The target here is a DUF465 domain-containing protein from Roseovarius, a small and largely helical protein. The binder is a nanobody of 120 residues, and both chains are numbered sequentially from their first residue.

Target sequence: MSQLPKEFYDEFPDHADQIKKLEAENPDFRAKALRYHELQRAAHRAEMDEEPQSQEADVEMMKERDTMRDELMRHIMI

Starting nanobody: QVQLQESGGGLVQAGGSLRLSCAASGSDLSGSIVGWYRQAPGKEREFVAGIFYNDETIYADSVKGRFTISRDNDTVYLQMNSLKPEDTAVYYCAAFILRPDGRRPIWTYWGQGTQVTVSS

Everything below, structures and outcomes alike, is computed; nothing has been measured at the bench.

In the starting model, the nanobody leans on one target helix and reaches across to a nearby loop. I33 in CDR1, framework residues Y37 and F47, and F96 in CDR3 gather around the target's M77, with M73 and I78 close by. In CDR2, F52 packs on D70, R74 and M77, Y53 hydrogen-bonds to D70, and E56 forms a salt bridge with R74. The rest of CDR3 covers the target's D10 to H15 stretch: I106 pairs backbone to backbone with E11 and packs on F12, P105 and W107 pack on P13, and T108 bonds to D14 and H15.

Each variant below changes the template, meaning the best design so far. Its edits are kept only if it becomes the new template.

## Variant 1: F52N, E56Y, F96L

What happens when two aromatic side chains and an acid are replaced together? F52N puts a small polar group in CDR2, E56Y swaps a charge for a ring nearby, and F96L trades a ring for a branched aliphatic chain in CDR3.

Prediction: the modelled interface deteriorates sharply, and the template stays as it was. Before the edits, F52 packs on the target's D70, R74 and M77, E56 pairs with R74, and F96 packs on M73 and M77. Afterwards, none of the three new residues can be placed reliably. A likely factor is the loss of greasy surface and of a negative charge facing R74, but the three edits can't be separated.

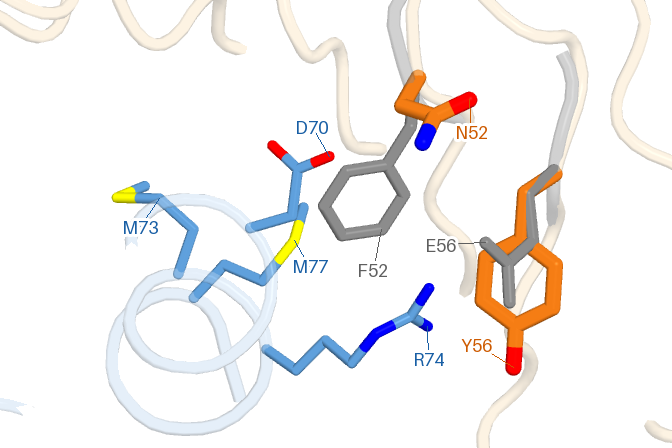
Close-up of F52N and E56Y laid onto the earlier design's pose, near target residues D70, M73, R74 and M77, with the old side chains gray, the new ones orange and the target blue. These views use one predicted model apiece and draw its polar contacts as dashes; the description keeps to bonds found in a majority of the models.

## Variant 2: G35F

Could a large ring add contact at the end of CDR1? G35 has no side chain and only grazes the target's M77.

Prediction: this variant is predicted to bind worse, so G35 stays. The model gives no dependable position for F35, and so no new contact to point to. The probable reason is size: a phenyl ring needs room that glycine never used.

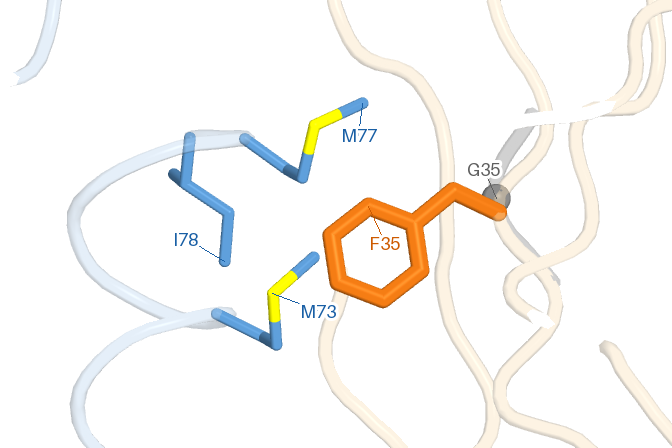
Close-up of G35F beside target residues M73, M77 and I78.

## Variant 3: L98M

L98, in CDR3, packs on the target's R69. Does a longer, more flexible hydrophobic side chain do the job any differently?

Prediction: there is essentially no change, and the template keeps L98. M98 still packs on R69. Elsewhere in CDR3, F96 picks up contact with H15 and R103 with E47, but these additions bring no predicted gain. The two side chains are similar in size and greasiness, which probably explains the tie.

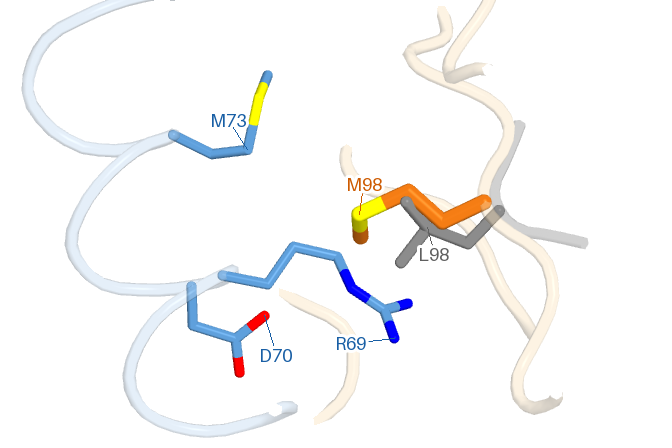
Close-up of L98M near target residues R69, D70 and M73.

## Variant 4: G50Y

G50 opens the CDR2 region and, like G35, lies close to the target's M77 while hardly touching it. What would a tyrosine do there?

Prediction: the variant is predicted to bind far more weakly, and G50 is retained. No trustworthy placement emerges for Y50. As with G35F, the simplest inference is bulk: a big side chain arrives where the template has none.

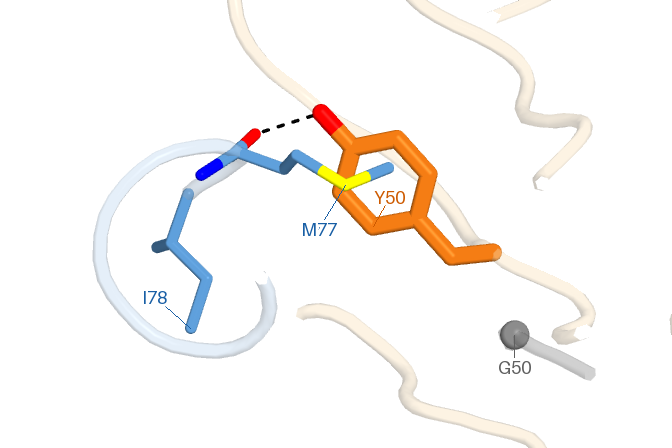
Close-up of G50Y beside target residues M77 and I78.

## Variant 5: F52L

F52 lies flat on the target helix, over D70, R74 and M77. Is the full ring needed, or will a smaller hydrophobic side chain serve?

Prediction: the modelled interface improves, and L52 enters the template. L52 keeps D70 and R74 but gives up M77. Next to it, Y53 exchanges its side-chain hydrogen bond to D70 for a backbone one and now packs on D66, while the backbone of N54 also bonds to D70. The smaller side chain may let CDR2 settle closer to D70, though that is only an inference.

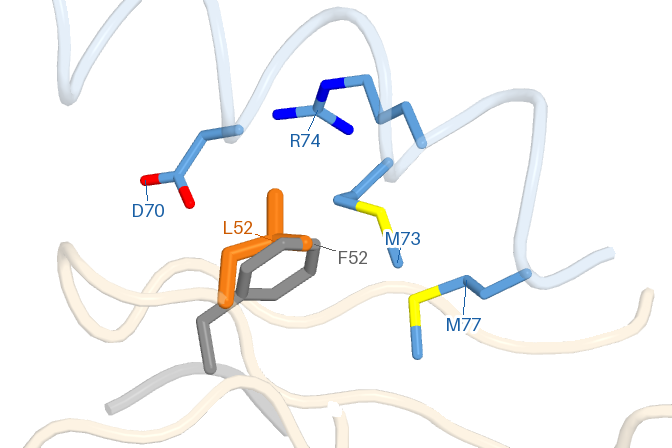
Close-up of F52L near target residues D70, M73, R74 and M77.

## Variant 6: G35D, Y53L, F96Y

This variant brings a charge into CDR1 with G35D, removes a ring from CDR2 with Y53L, and adds a hydroxyl in CDR3 with F96Y. Can the interface take all three?

Prediction: it is predicted to bind far worse, and all three edits are dropped. In the template, G35 grazes M77, Y53 packs on D66 and bonds to D70 through its backbone, and F96 packs on M73 and M77. None of the replacements has a position worth trusting. An acid beside the greasy M77 is a plausible problem, but the blame can't be divided among the edits.

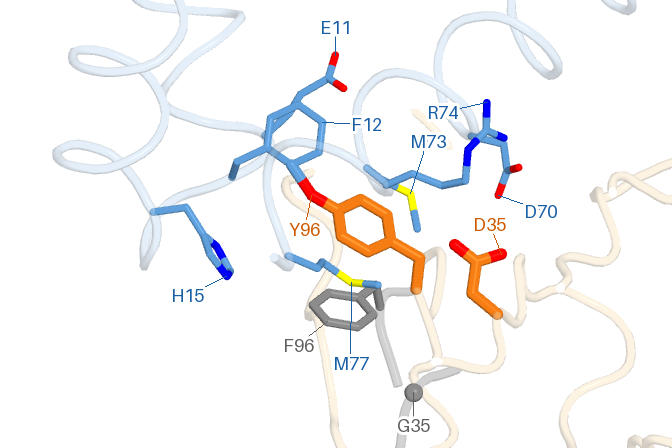
Close-up of F96Y and G35D among target residues E11, F12, H15, D70, M73, R74 and M77.

## Variant 7: P105I

P105 sits in CDR3 against the target's P13. Does a longer, more flexible aliphatic residue find more to hold?

Prediction: the outcome is about level, so P105 remains for now. I105 packs on E11 as well as P13, and E56 no longer sits near the like-charged E71. Against that, W107 loses its contact with D14. Small gains and losses may simply cancel.

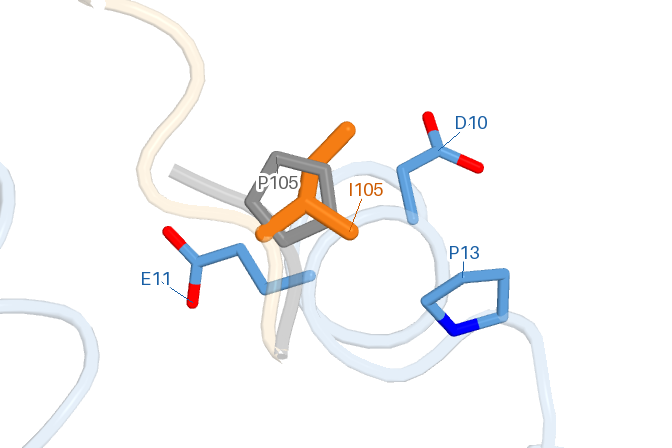
Close-up of P105I near target residues D10, E11 and P13.

## Variant 8: F96Y, P105I, I106L

Here P105I returns alongside two conservative CDR3 edits. F96Y adds a hydroxyl to a ring, and I106L moves a branch along an aliphatic chain. Do they do more as a set?

Prediction: the variant is predicted to bind more tightly, and all three edits join the template. Y96 keeps M73 and M77 and adds H15. I105 again touches both E11 and P13. L106 holds its backbone pairing with E11 and its packing on F12, while trading R69 for M73. More hydrophobic contact with M73 may help. P105I alone made no real difference, so the gain probably involves the other two edits, singly or in combination.

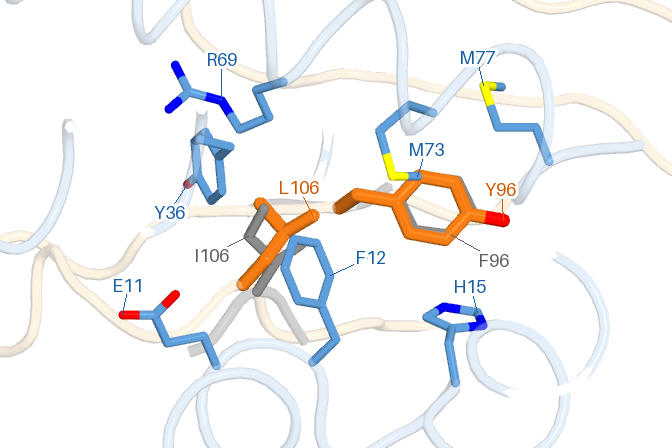
Close-up of I106L and F96Y among target residues E11, F12, H15, Y36, R69, M73 and M77.

## Variant 9: I58V, Y96T

What if two contact residues shrink? I58V trims a CDR2 side chain that packs on R74, and Y96T replaces the CDR3 ring with a small polar group.

Prediction: the modelled interface deteriorates badly, and I58 and Y96 both stay. Y96 had been packing on H15, M73 and M77; neither V58 nor T96 can be positioned with confidence. The loss of the ring is the larger chemical change and so the likelier culprit, though the pair was never split.

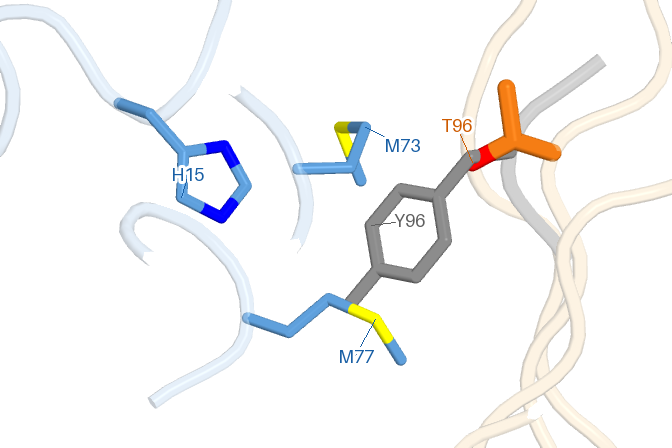
Close-up of Y96T near target residues H15, M73 and M77.

## Variant 10: E56D, I58F

Now the same part of CDR2 gets a shorter acid, through E56D, and a larger hydrophobic side chain, through I58F. Can the salt bridge survive while the packing grows?

Prediction: the variant is predicted to bind better, and D56 and F58 go into the template. D56 still pairs with the target's R74. F58 keeps the contact with R74 that I58 had and extends to M77 and I78. Because the charge pairing is unchanged, the added hydrophobic surface is the more natural explanation, but the edits arrived together.

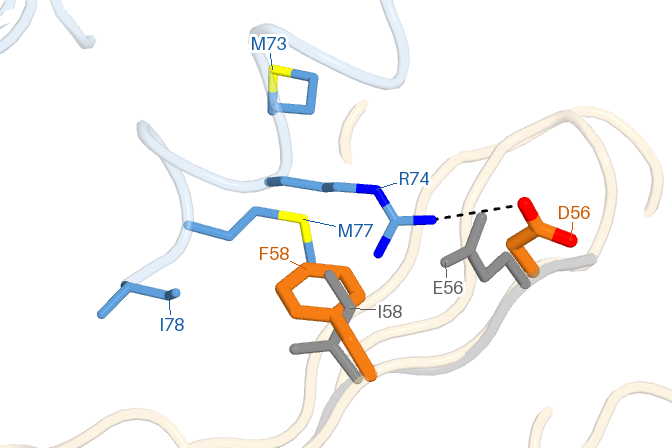
Close-up of I58F and E56D near target residues M73, R74, M77 and I78.

## Variant 11: L52Y, N54R

Would a ring at 52 and a positive charge at 54 strengthen CDR2? In the template, L52 packs on D70 and R74, and the backbone of N54 bonds to D70.

Prediction: the variant is predicted to bind far more weakly, so L52 and N54 remain. Y52 gains M77 but loses D70, and R54 finds no steady partner. Y53 forms a new hydrogen bond to R69 yet gives up D66 and D70, and the salt bridge from D56 to R74 disappears. An arginine at 54 may repel the nearby R74, though which edit does the damage is unresolved.

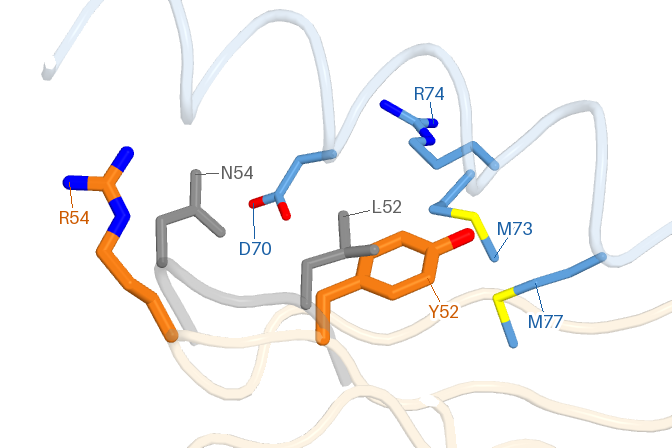
Close-up of L52Y and N54R near target residues D70, M73, R74 and M77.

## Variant 12: L52F, Y53L, L106F

This variant restores the starting ring at 52, replaces the neighboring ring with leucine, and puts a phenylalanine at 106 in CDR3. Does moving the aromatics around help?

Prediction: the modelled interface becomes much worse, and none of the edits is kept. F52 touches the same D70 and R74 as L52. L53, however, only brushes R69, where Y53 had packed on D66 and bonded to D70. F106 keeps its backbone pairing with E11 but swaps F12 for R69. The bond from N54 to D70 and the salt bridges from D56 to R74 and from R104 to E11 are lost too. Several anchors go at once, and no single edit can be blamed.

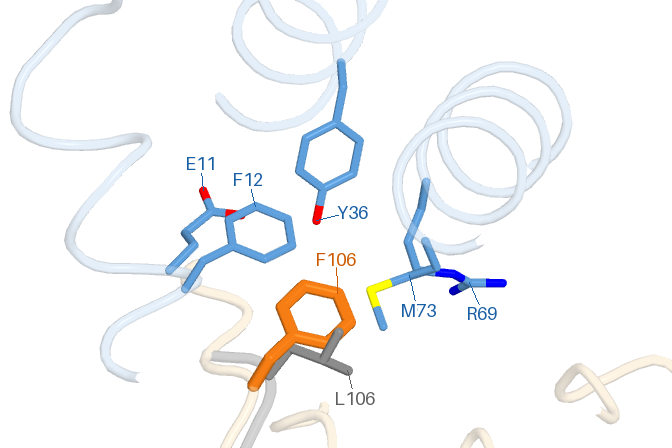
Close-up of L106F near target residues E11, F12, Y36, R69 and M73.

## Variant 13: L52A

How much of L52 is needed? Alanine keeps the hydrophobic character but removes most of the side chain.

Prediction: this single edit is predicted to bind far worse, and L52 stays. A52 still packs on D70 but no longer reaches R74. Farther away, Y37 stops packing on M77, and R104 loses its contact and salt bridge with E11. The direct loss fits a side chain that is now too short; the contacts don't explain why distant ones go as well.

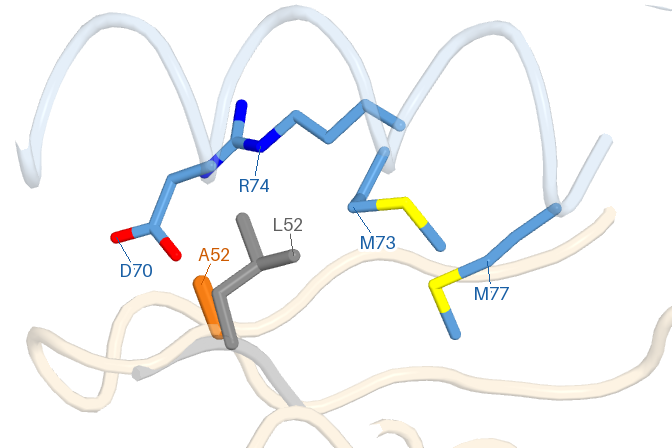
Close-up of L52A near target residues D70, M73, R74 and M77.

## Variant 14: N54Y, F58W, I105R

Can bigger side chains at 54 and 58, plus a positive charge at 105, draw more from the target?

Prediction: the variant is predicted to bind much more weakly, and the template is unchanged. Y54 does gain a hydrogen bond and packing on D66, but the backbone bond to D70 is gone. W58 keeps R74 and M77 and loses I78. R105 packs on D10 and P13 instead of E11 and P13, while R104 switches its salt bridge from E11 to E47. New contacts replace old ones without a predicted benefit, and the model doesn't show which exchange matters most.

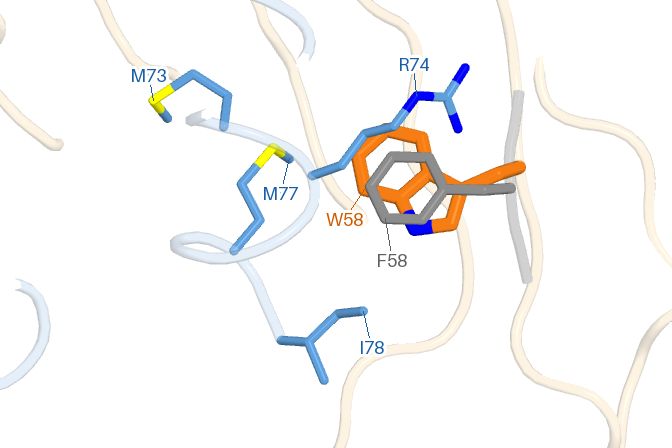
Close-up of F58W near target residues M73, R74, M77 and I78.

## Variant 15: T57R, F58D, L106R

What if charge replaces grease? F58D and L106R do that at two packing positions, and T57R adds a positive charge at a residue that only skims R74.

Prediction: the modelled interface deteriorates sharply, and all three edits are discarded. D58 forms a salt bridge with R74 but leaves M77 and I78 uncovered. R106 merely skims D10, E11 and P13, losing L106's backbone pairing with E11 and its packing on F12 and M73. R57 does no more than T57 did. The likely reason is that charged groups are poor partners for this greasy surface, although the three edits aren't separated.

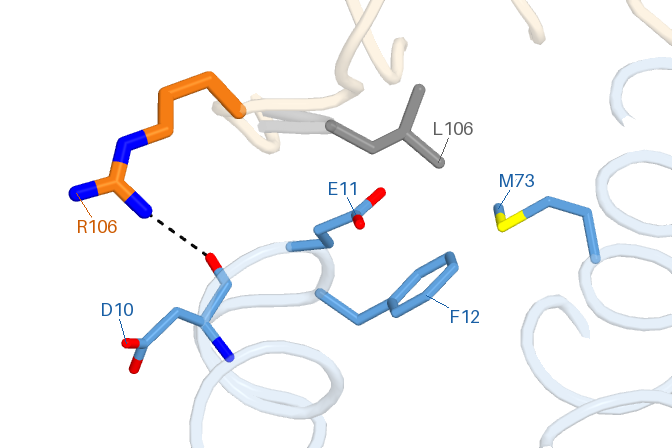
Close-up of L106R near target residues D10, E11, F12 and M73.

## Variant 16: L52W

Alanine tested a smaller side chain at 52. What about the largest one?

Prediction: this variant, too, is predicted to bind far worse, and L52 holds its place. W52 packs on D70 and R74 like leucine and even adds M73. But I33 loses M73, and Y53 loses both its packing on D66 and its backbone bond to D70. The bulky ring system probably crowds its neighbors, so its own extra contact comes at their expense.

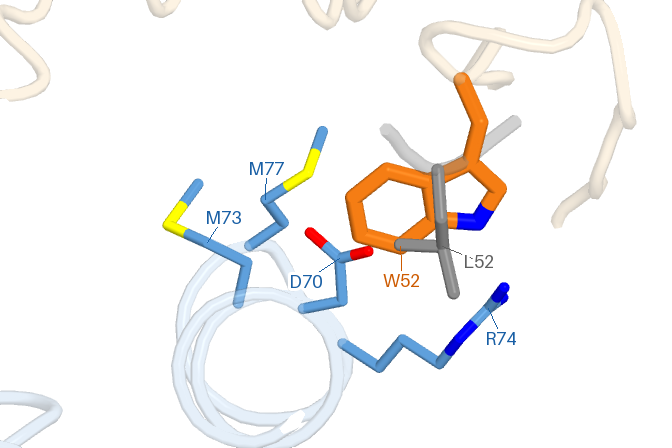
Close-up of L52W near target residues D70, M73, R74 and M77.

## The final design

The best design is therefore the template from variant 10. It carries F52L, E56D, I58F, F96Y, P105I and I106L, and is predicted to bind far better than the start, with moderate confidence in the modelled interface.

Final nanobody: QVQLQESGGGLVQAGGSLRLSCAASGSDLSGSIVGWYRQAPGKEREFVAGILYNDDTFYADSVKGRFTISRDNDTVYLQMNSLKPEDTAVYYCAAYILRPDGRRILWTYWGQGTQVTVSS

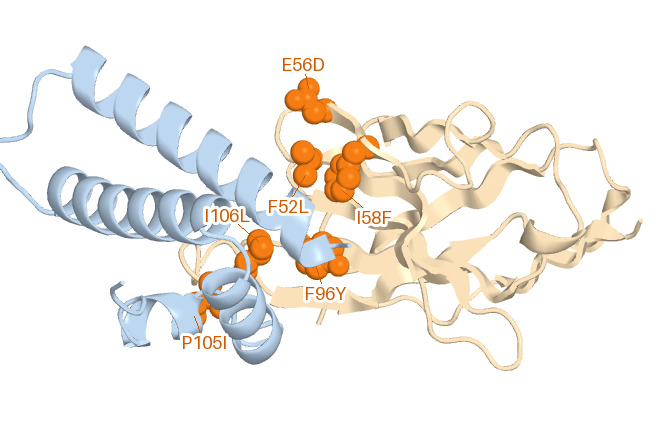
The whole final complex, with the target pale blue, the binder pale orange, and the side chains that differ from the start shown as orange spheres.

## What this target wants from a binder

The predictions favor a hydrophobic patch over the target's M73, M77 and I78, framed by polar contacts to D70, R74 and the D10 to H15 stretch.

Position 52 gives the clearest lesson, because phenylalanine, alanine and tryptophan were each compared with leucine by a single edit. Leucine is favored over all three: a mid-sized aliphatic side chain that covers D70 and R74 without disturbing Y53. Positions 35 and 50 are best left as glycine, since large rings there are predicted to hurt.

Other lessons are less certain because edits came together. Position 96 seems to want an aromatic ring, and 58 a phenylalanine that reaches M77 and I78. Position 106 suits leucine, with its backbone pairing to E11 and its packing on F12 and M73. An acid at 56 suits R74. Y53 and N54 are worth keeping for their links to D70. Positions 98 and 105 are more forgiving: leucine and methionine look equivalent at 98, as do proline and isoleucine at 105 when that edit is made alone.

What the predictions advise against is bulk beside M77 where the binder has only glycine, charge in place of grease at 58 or 106, and judging an edit by its own new contacts while its neighbors lose theirs.